The target is a bacterial 3-oxoacyl-ACP reductase.

Target sequence: MTIRYDNRVAVITGAGSGLGRSHALFLASRGAKVVVNDLGGAVDGSGASTSAGEKVVAEIKAAGGEAVANADSVATPEGAARIIQSAIDNYGRIDILINNAGLNSNLKCIT

Starting binder: DEYYLYIVNGSYKDGVFSYSIKVIGSKSPKIKPILIGVKDKDGNILTYEIDLSKRDGKIDDEIIDYIKKLVEDNGLKLLSMVPLPLEDQ

Computed backbone of the complex, before any changes:
């Protein structure tokens, strides 16, 4: 039986490349709505319209999935709160948060 | 219609798998799948899903060794394991 995530909203940190991107693509292919959180992006402003996270969102949408990009930092309580709020603002809920970006996560706004 | 949020932190380093799940809400469902991150011979990073439902949802050394061997036997490099709590549909 294939496990599906229909109507579930997943946030994945570090999802613009590598493992995080792969997990985001996988979960979206199983019906999840994905918030692609990645700090990568327009460091100098010249590439502001095409961040690593936005590229992953485009890949998900091209495959028929749903996703939005988010560039807030999980390293601060304020950033973590904004990441969670992005899921709520875009999809009305948050069900799963995969902290892929670091070995140690402080999502203090949740505790 | 019970709802909850799972915050999953997992690490796989030097052959040691560890994880933590923080649940916000009134329900604490069992871990059903593990997402594994692997690298193939060409350097592609892939995600596979290991379904734990037939193993009572428990993660122990037997399951971890099974995953390690499965990945190795297929010529892949194991990079991560991410346990996911999931309710049955």
């Amino acid at each position: 039986m294939t496990i599906r995530y229909d109507n579930r909203v997943a946030v994945i940190t570090g999802a613009g490349s590598g493992l995080g991107r792969s997990h985001a693509l996988f979960l979206a292919s199983r019906g999840a709505k994905v918030v692609v959180n990645d700090l990568g992006g327009a460091v100098d402003g010249s590439g502001a319209s095409t961040s690593a996270g936005e590229k992953v969102v485009a890949e998900i949408k091209a495959a028929g999935g749903e996703a939005v990009a988010n560039a807030d930092s999980v390293a601060t309580p304020e950033g973590a709160a904004r990441i969670i709020q992005s899921a709520i603002d875009n999809y009305g809920r948050i069900d799963i948060l995969i902290n892929n970006a670091g070995l140690n996560s402080n999502l203090k706004c949740i505790t | 219609d019970e709802y909850y949020l799972y915050i999953v932190n997992g690490s796989y380093k030097d052959g040691v798998f560890s994880y933590s799940i923080k649940v916000i809400g009134s329900k604490s469902p069992k871990i059903k799948p593990i997402l594994i991150g692997v690298k193939d011979k060409d350097g592609n990073i892939l995600t596979y899903e290991i379904d734990l439902s037939k193993r009572d949802g428990k993660i122990d050394d037997e399951i971890i060794d099974y995953i390690k061997k499965l990945v190795e036997d297929n010529g892949l490099k194991l990079l991560s394991m991410v346990p996911l709590p999931l309710e049955d549909q």

All structures and effects of sequence changes described here are computed predictions, not measurements.

Q: The starting binder is the first incumbent, or best design so far. How does a variant with K22R and D51E compare?

A: Predicted affinity falls sharply. Binder Asp51 had rested against target Ile3, while Lys22 only grazed target Thr111. The variant cannot be placed reliably, and neither replacement can be blamed alone.

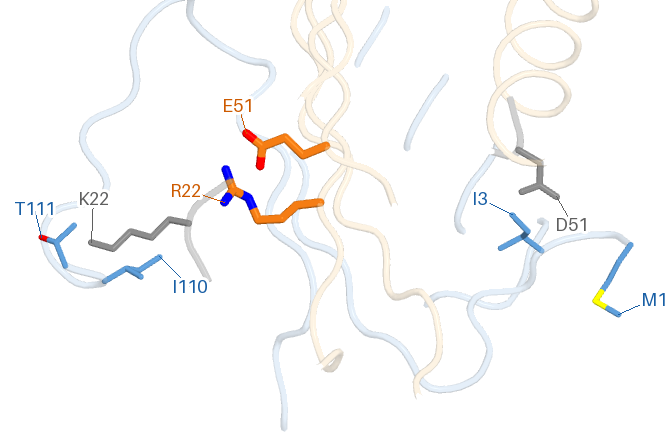
D51E and K22R are overlaid on the earlier pose, with old side chains gray, new ones orange, and target Ile3, Ile110 and Thr111 blue. These views use one predicted model apiece and draw its polar contacts as dashes; a bond that most other predictions lack is treated as absent in the text.

Q: What does L35P do in the binder's third strand?

A: It causes a large fall in predicted affinity. Leu35 had packed against target helix residues Phe26 and Leu27, and no dependable pose remains. Proline lacks leucine's reach and a backbone NH, so it may disrupt both packing and strand.

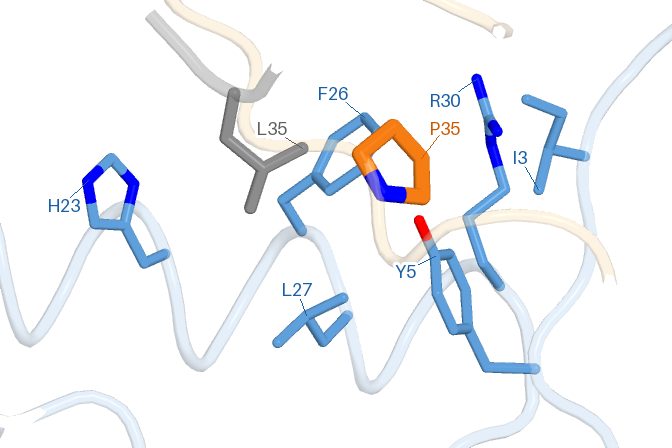
L35P is overlaid on the earlier pose near target His23, Phe26 and Leu27.

Q: How do Y3W and L84I fare together?

A: Predicted affinity is about the same, so the incumbent stays. Binder Trp3 brushes target Ile94, where tyrosine had no lasting contact. In the fifth strand, Ile84 keeps leucine's hydrophobic contact with target Ile98 but loses Tyr5.

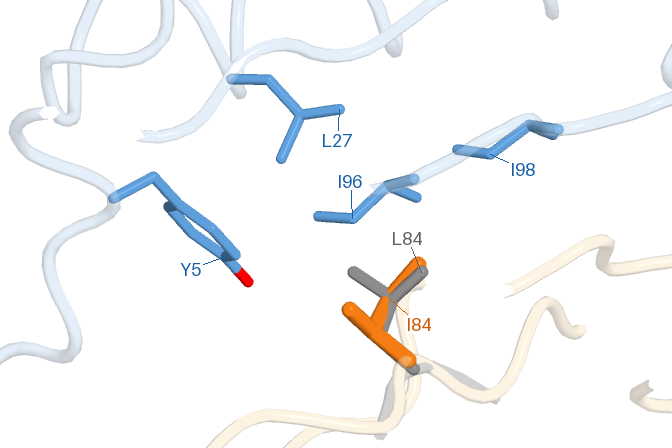
L84I is shown with target Tyr5, Leu27, Ile96 and Ile98.

Q: What follows from G37V with V82Q?

A: Predicted affinity falls steeply, and the pose becomes uncertain. Binder Gly37 had lightly touched target Leu19 and His23, and Val82 had packed against target Ile98. Crowding by valine or a polar amide on a hydrophobic patch could each be responsible.

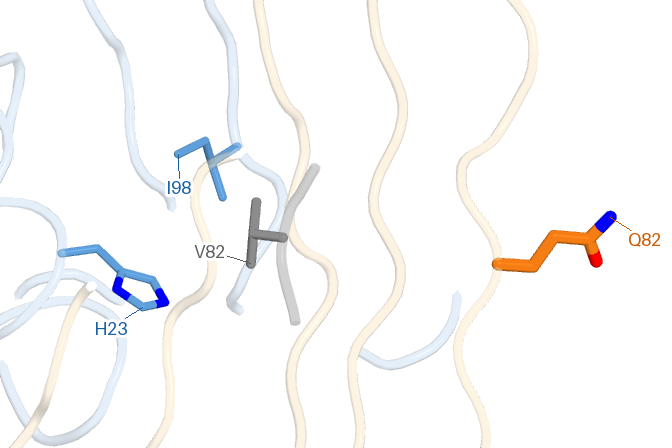
V82Q is overlaid on the earlier pose beside target His23 and Ile98.

Q: Does the loop replacement E87S matter?

A: Predicted affinity hardly moves. The binder loses its salt bridge to target Arg8, and serine finds no steady partner. That charge pair apparently contributes little, as is common where water competes for the charges.

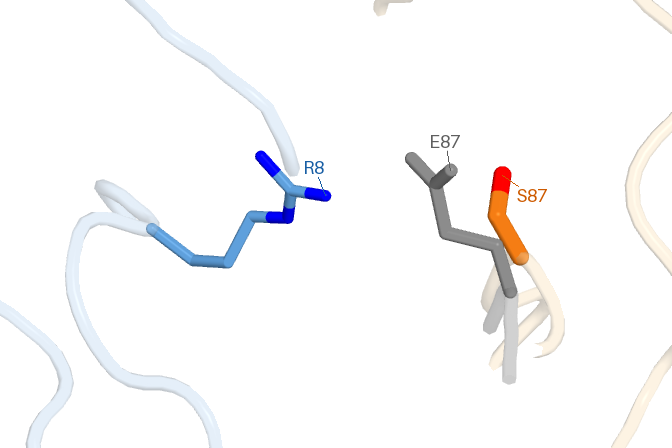
E87S appears beside target Arg8.

Q: What happens with L5N and K22R?

A: Predicted affinity holds level. Binder Leu5 had lain against target Ile94, Asp95 and Ile96; asparagine merely skims the first two. Binder Arg22 grazes target Leu107 instead of Thr111. Tolerance of K22R here suggests, without proving, that D51E harmed the first variant.

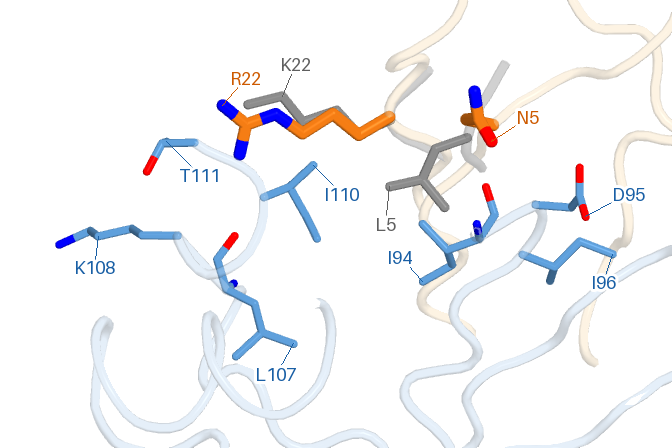
L5N and K22R are shown with target Ile94, Asp95, Ile96, Leu107 and Thr111.

Q: What is the effect of L84A?

A: There is little change in predicted affinity. Alanine gives up packing against target Tyr5 and Ile98, only brushing the former. Binder Ile31, Leu35 and Ser80 gain contacts with target Ile3, His23 and Leu19, respectively, which may compensate.

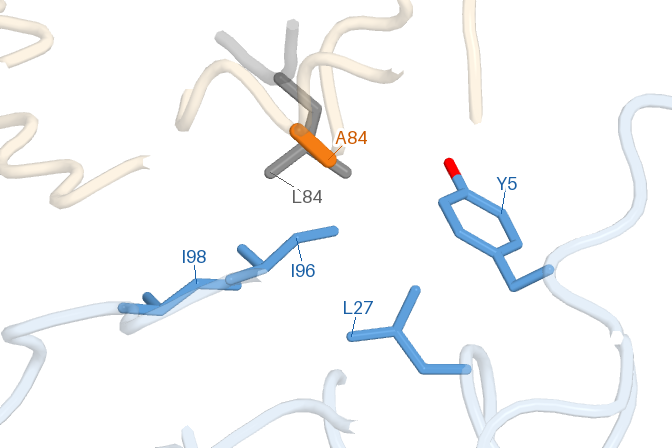
L84A appears among target Tyr5, Leu27, Ile96 and Ile98.

Q: How does E49D, in the fourth strand, compare?

A: Predicted affinity rises, and this variant becomes the incumbent. Aspartate keeps the salt bridge to target Arg30, the hydrogen bond to Tyr5 and the packing against Phe26, but loses Ile3. Binder Pro33 gains contact with target Tyr5. The shorter acid may hold these partners with less flexibility to surrender.

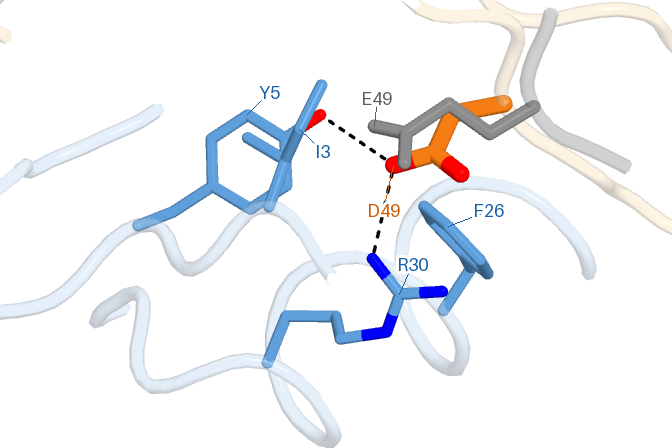
E49D is shown with target Ile3, Tyr5, Phe26 and Arg30.

Q: What comes of adding L35F and V82F?

A: Predicted affinity falls far below the incumbent's. Binder Phe35 adds target Tyr5 and Ile98 to its partners, and Phe82 adds target His23, Asn100 and Leu103, but the pose shifts. The rings may push the binder out of a better fit despite touching more residues.

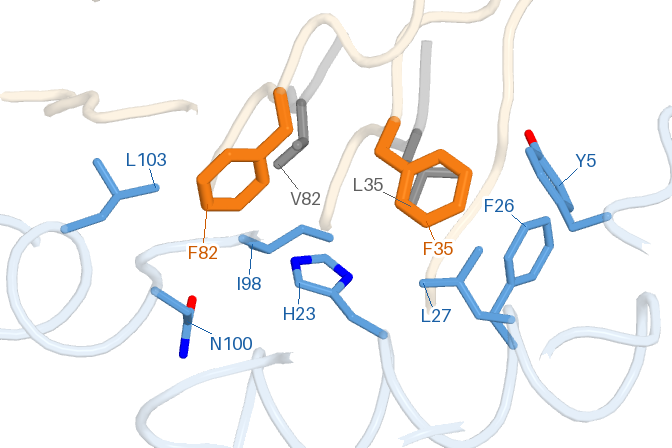
L35F and V82F appear with target Tyr5, His23, Phe26, Leu27 and Ile98.

Q: How does the incumbent respond to Y4V and P33A?

A: Its predicted affinity rises, and both replacements are kept. Binder Val4, like tyrosine, only grazes target Ile94 and Asp95, while Ala33 loosens proline's contact with target Tyr5. Binder Val8, Ser80 and Leu86 gain packing against target Ile96, Leu19 and Asp95, respectively, though Leu84 loses target Ile98. The benefit may be indirect, and neither replacement is isolated.

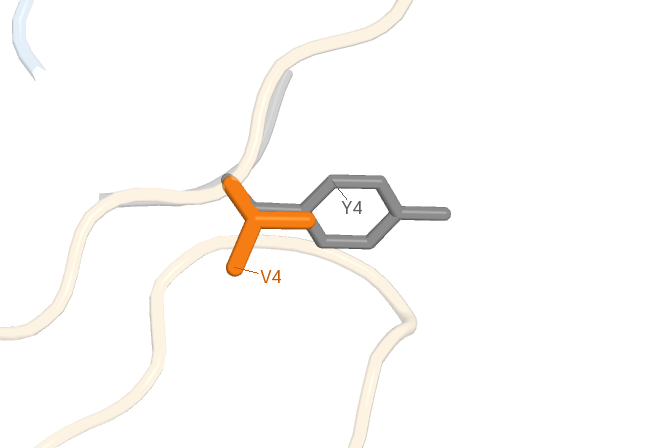
Y4V is shown with no target residue near enough to draw.

Q: What does S11N do in the first strand?

A: It leaves predicted affinity essentially unchanged and is not kept. Neither polar side chain steadily touches the target. New contacts from binder Val8 to target Ile98 and binder Asp49 to target Ile3 bring no evident benefit.

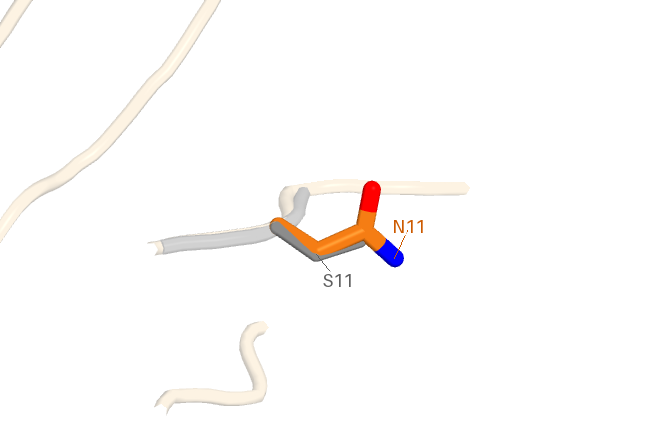
S11N appears without any target residue in drawing range.

Q: What about Y3F with G10T?

A: Predicted affinity rises, and both join the incumbent. Binder Phe3 packs against target Ile94, as Tyr3 by now did, and Thr10 brushes target Asn99, where glycine had no steady contact. Binder Ser80 gains a hydrogen bond to target His23, while Asp49 loses its bond to target Tyr5. A less polar ring may suit the isoleucine, or threonine may steady the first strand.

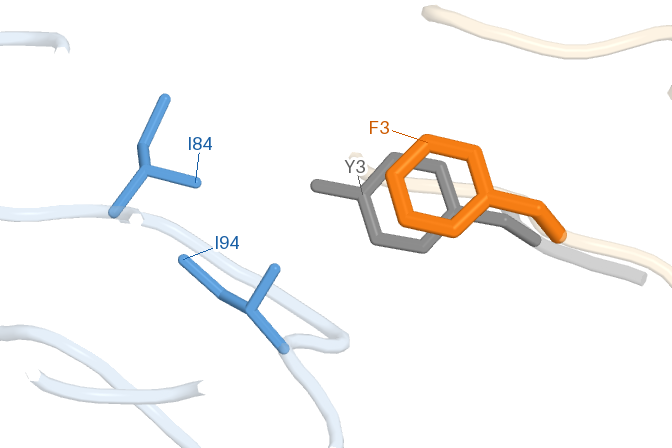
Y3F is shown beside target Ile84 and Ile94.

Q: How does a variant with Y6E and K77D fare?

A: Its predicted affinity falls. Binder position 6 keeps its backbone hydrogen bonds to target Asp95 and Leu97, and position 77 has no lasting target contact either way. The contacts do not explain the loss.

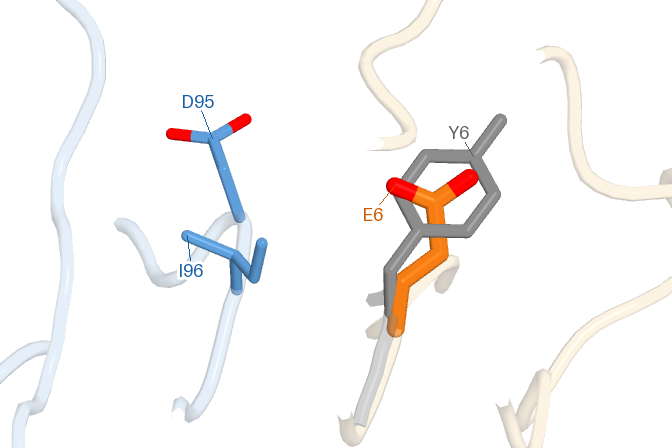
Y6E appears with target Asp95 and Ile96.

Q: What results from L79F and Q89W?

A: The pair brings a fall in predicted affinity. Binder position 79 still packs against target Leu19, Trp89 loses glutamine's faint contact with target Arg8, and Asp49 regains its hydrogen bond to target Tyr5. These modest changes reveal no clear cause.

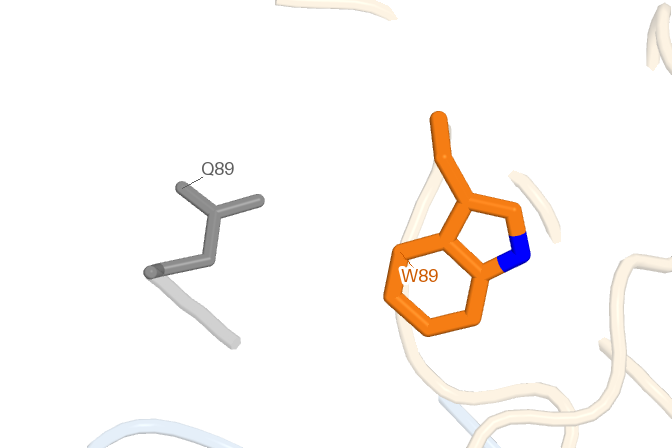
Q89W is shown with the old binder overlaid on the new pose and no target residue close enough to draw.

Q: What does L35Y do on its own?

A: Predicted affinity falls sharply. Tyrosine keeps target Phe26 and Leu27 but trades His23 for Tyr5. Alongside the proline and phenylalanine variants, this suggests a site suited to leucine's size and aliphatic shape.

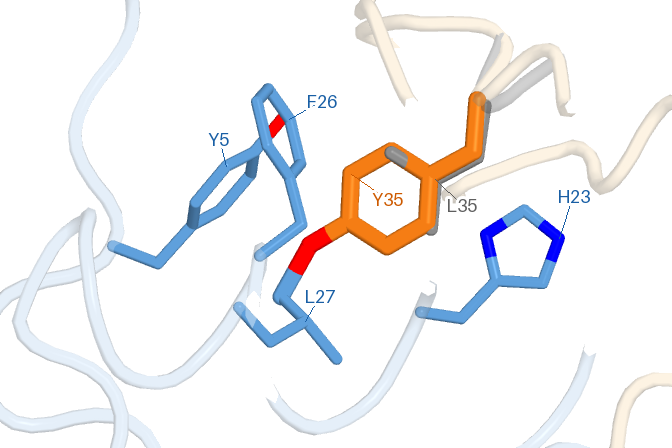
L35Y appears among target Tyr5, His23, Phe26 and Leu27.

Q: How do I45S and E87F affect the incumbent?

A: Predicted affinity falls. Binder Ser45 still meets target Gly18 and Leu19 and adds a backbone hydrogen bond to Ser22. Binder Phe87 spreads over target Tyr5, Arg8, Asp95 and Ile96, where glutamate only grazed Arg8. However, binder Val8, Leu35 and Ser80 lose packing, which, with isoleucine's lost hydrophobic bulk, may outweigh those gains.

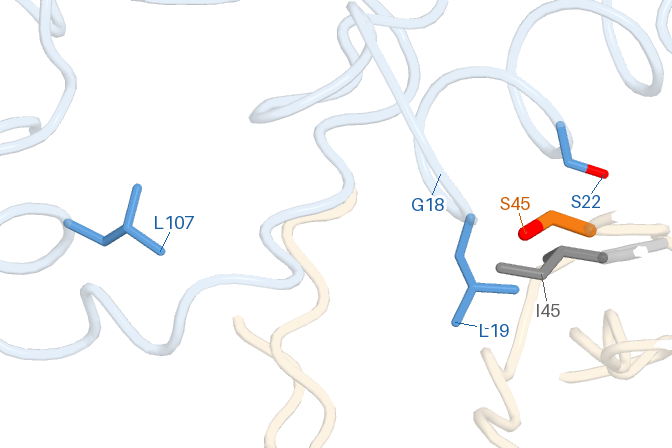
I45S is shown with target Gly18, Leu19, Ser22 and Leu107.

Q: What happens with D49E and D88S?

A: Predicted affinity stays about level, and neither is kept. Binder Glu49 retains target Phe26 and Arg30, adds packing against Ile3 and Tyr5, and hydrogen-bonds to the latter. Binder Leu84 loses target Tyr5, and position 88 remains marginal. Aspartate's earlier advantage may therefore depend on the surrounding sequence.

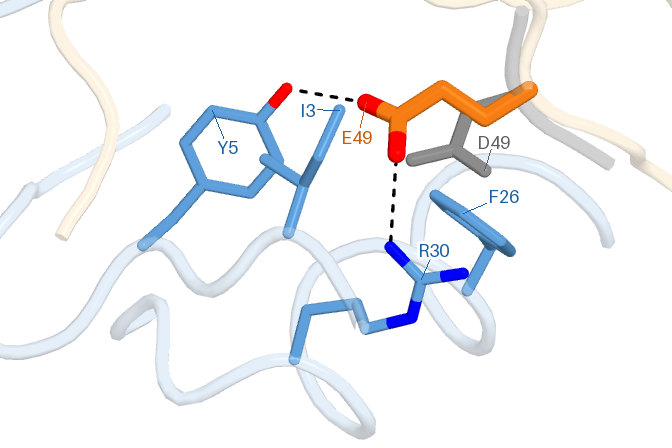
D49E appears with target Ile3, Tyr5, Phe26 and Arg30.

The best design overall carries Y3F, Y4V, G10T, P33A and E49D, with a confidently modelled interface and predicted affinity far above the start.

Final binder: DEFVLYIVNTSYKDGVFSYSIKVIGSKSPKIKAILIGVKDKDGNILTYDIDLSKRDGKIDDEIIDYIKKLVEDNGLKLLSMVPLPLEDQ

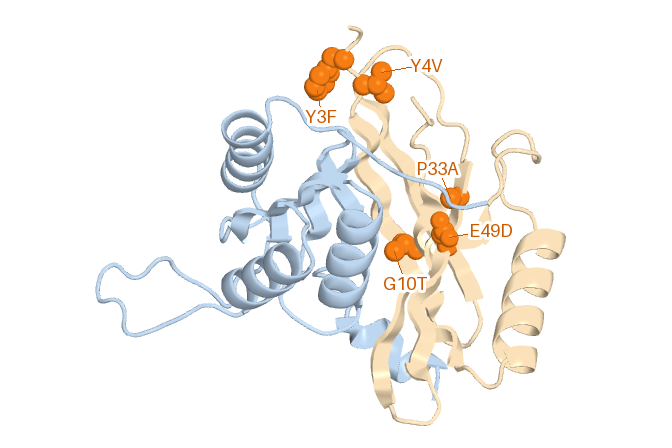
The final complex shows the target in pale blue and the binder in pale orange, with side chains that differ from the start as orange spheres.

The predictions favor a binder whose first strand pairs with the target's, through backbone hydrogen bonds from binder Tyr6 and Val8 to target Asp95, Leu97 and Asn99. Hydrophobic side chains flank this pairing, including binder Phe3 on target Ile94 and binder Val82 on target Ile98.

Along the target helix, they favor leucine at binder position 35 against target His23, Phe26 and Leu27, and aliphatic residues at 45 and 79 against target Leu19. The best design also has small hydroxyl side chains at 47 and 80 hydrogen-bonding to target His23, an acid at 49 facing target Arg30, and aspartate at 51 beside target Ile3.

Binder positions 5, 11, 84 and 87 tolerate some change. The predictions argue against proline or aromatic rings at 35 and, less certainly because these came in pairs, against glutamine or phenylalanine at 82, valine at 37, serine at 45 and glutamate at 51. Extra contacts alone do not ensure higher predicted affinity.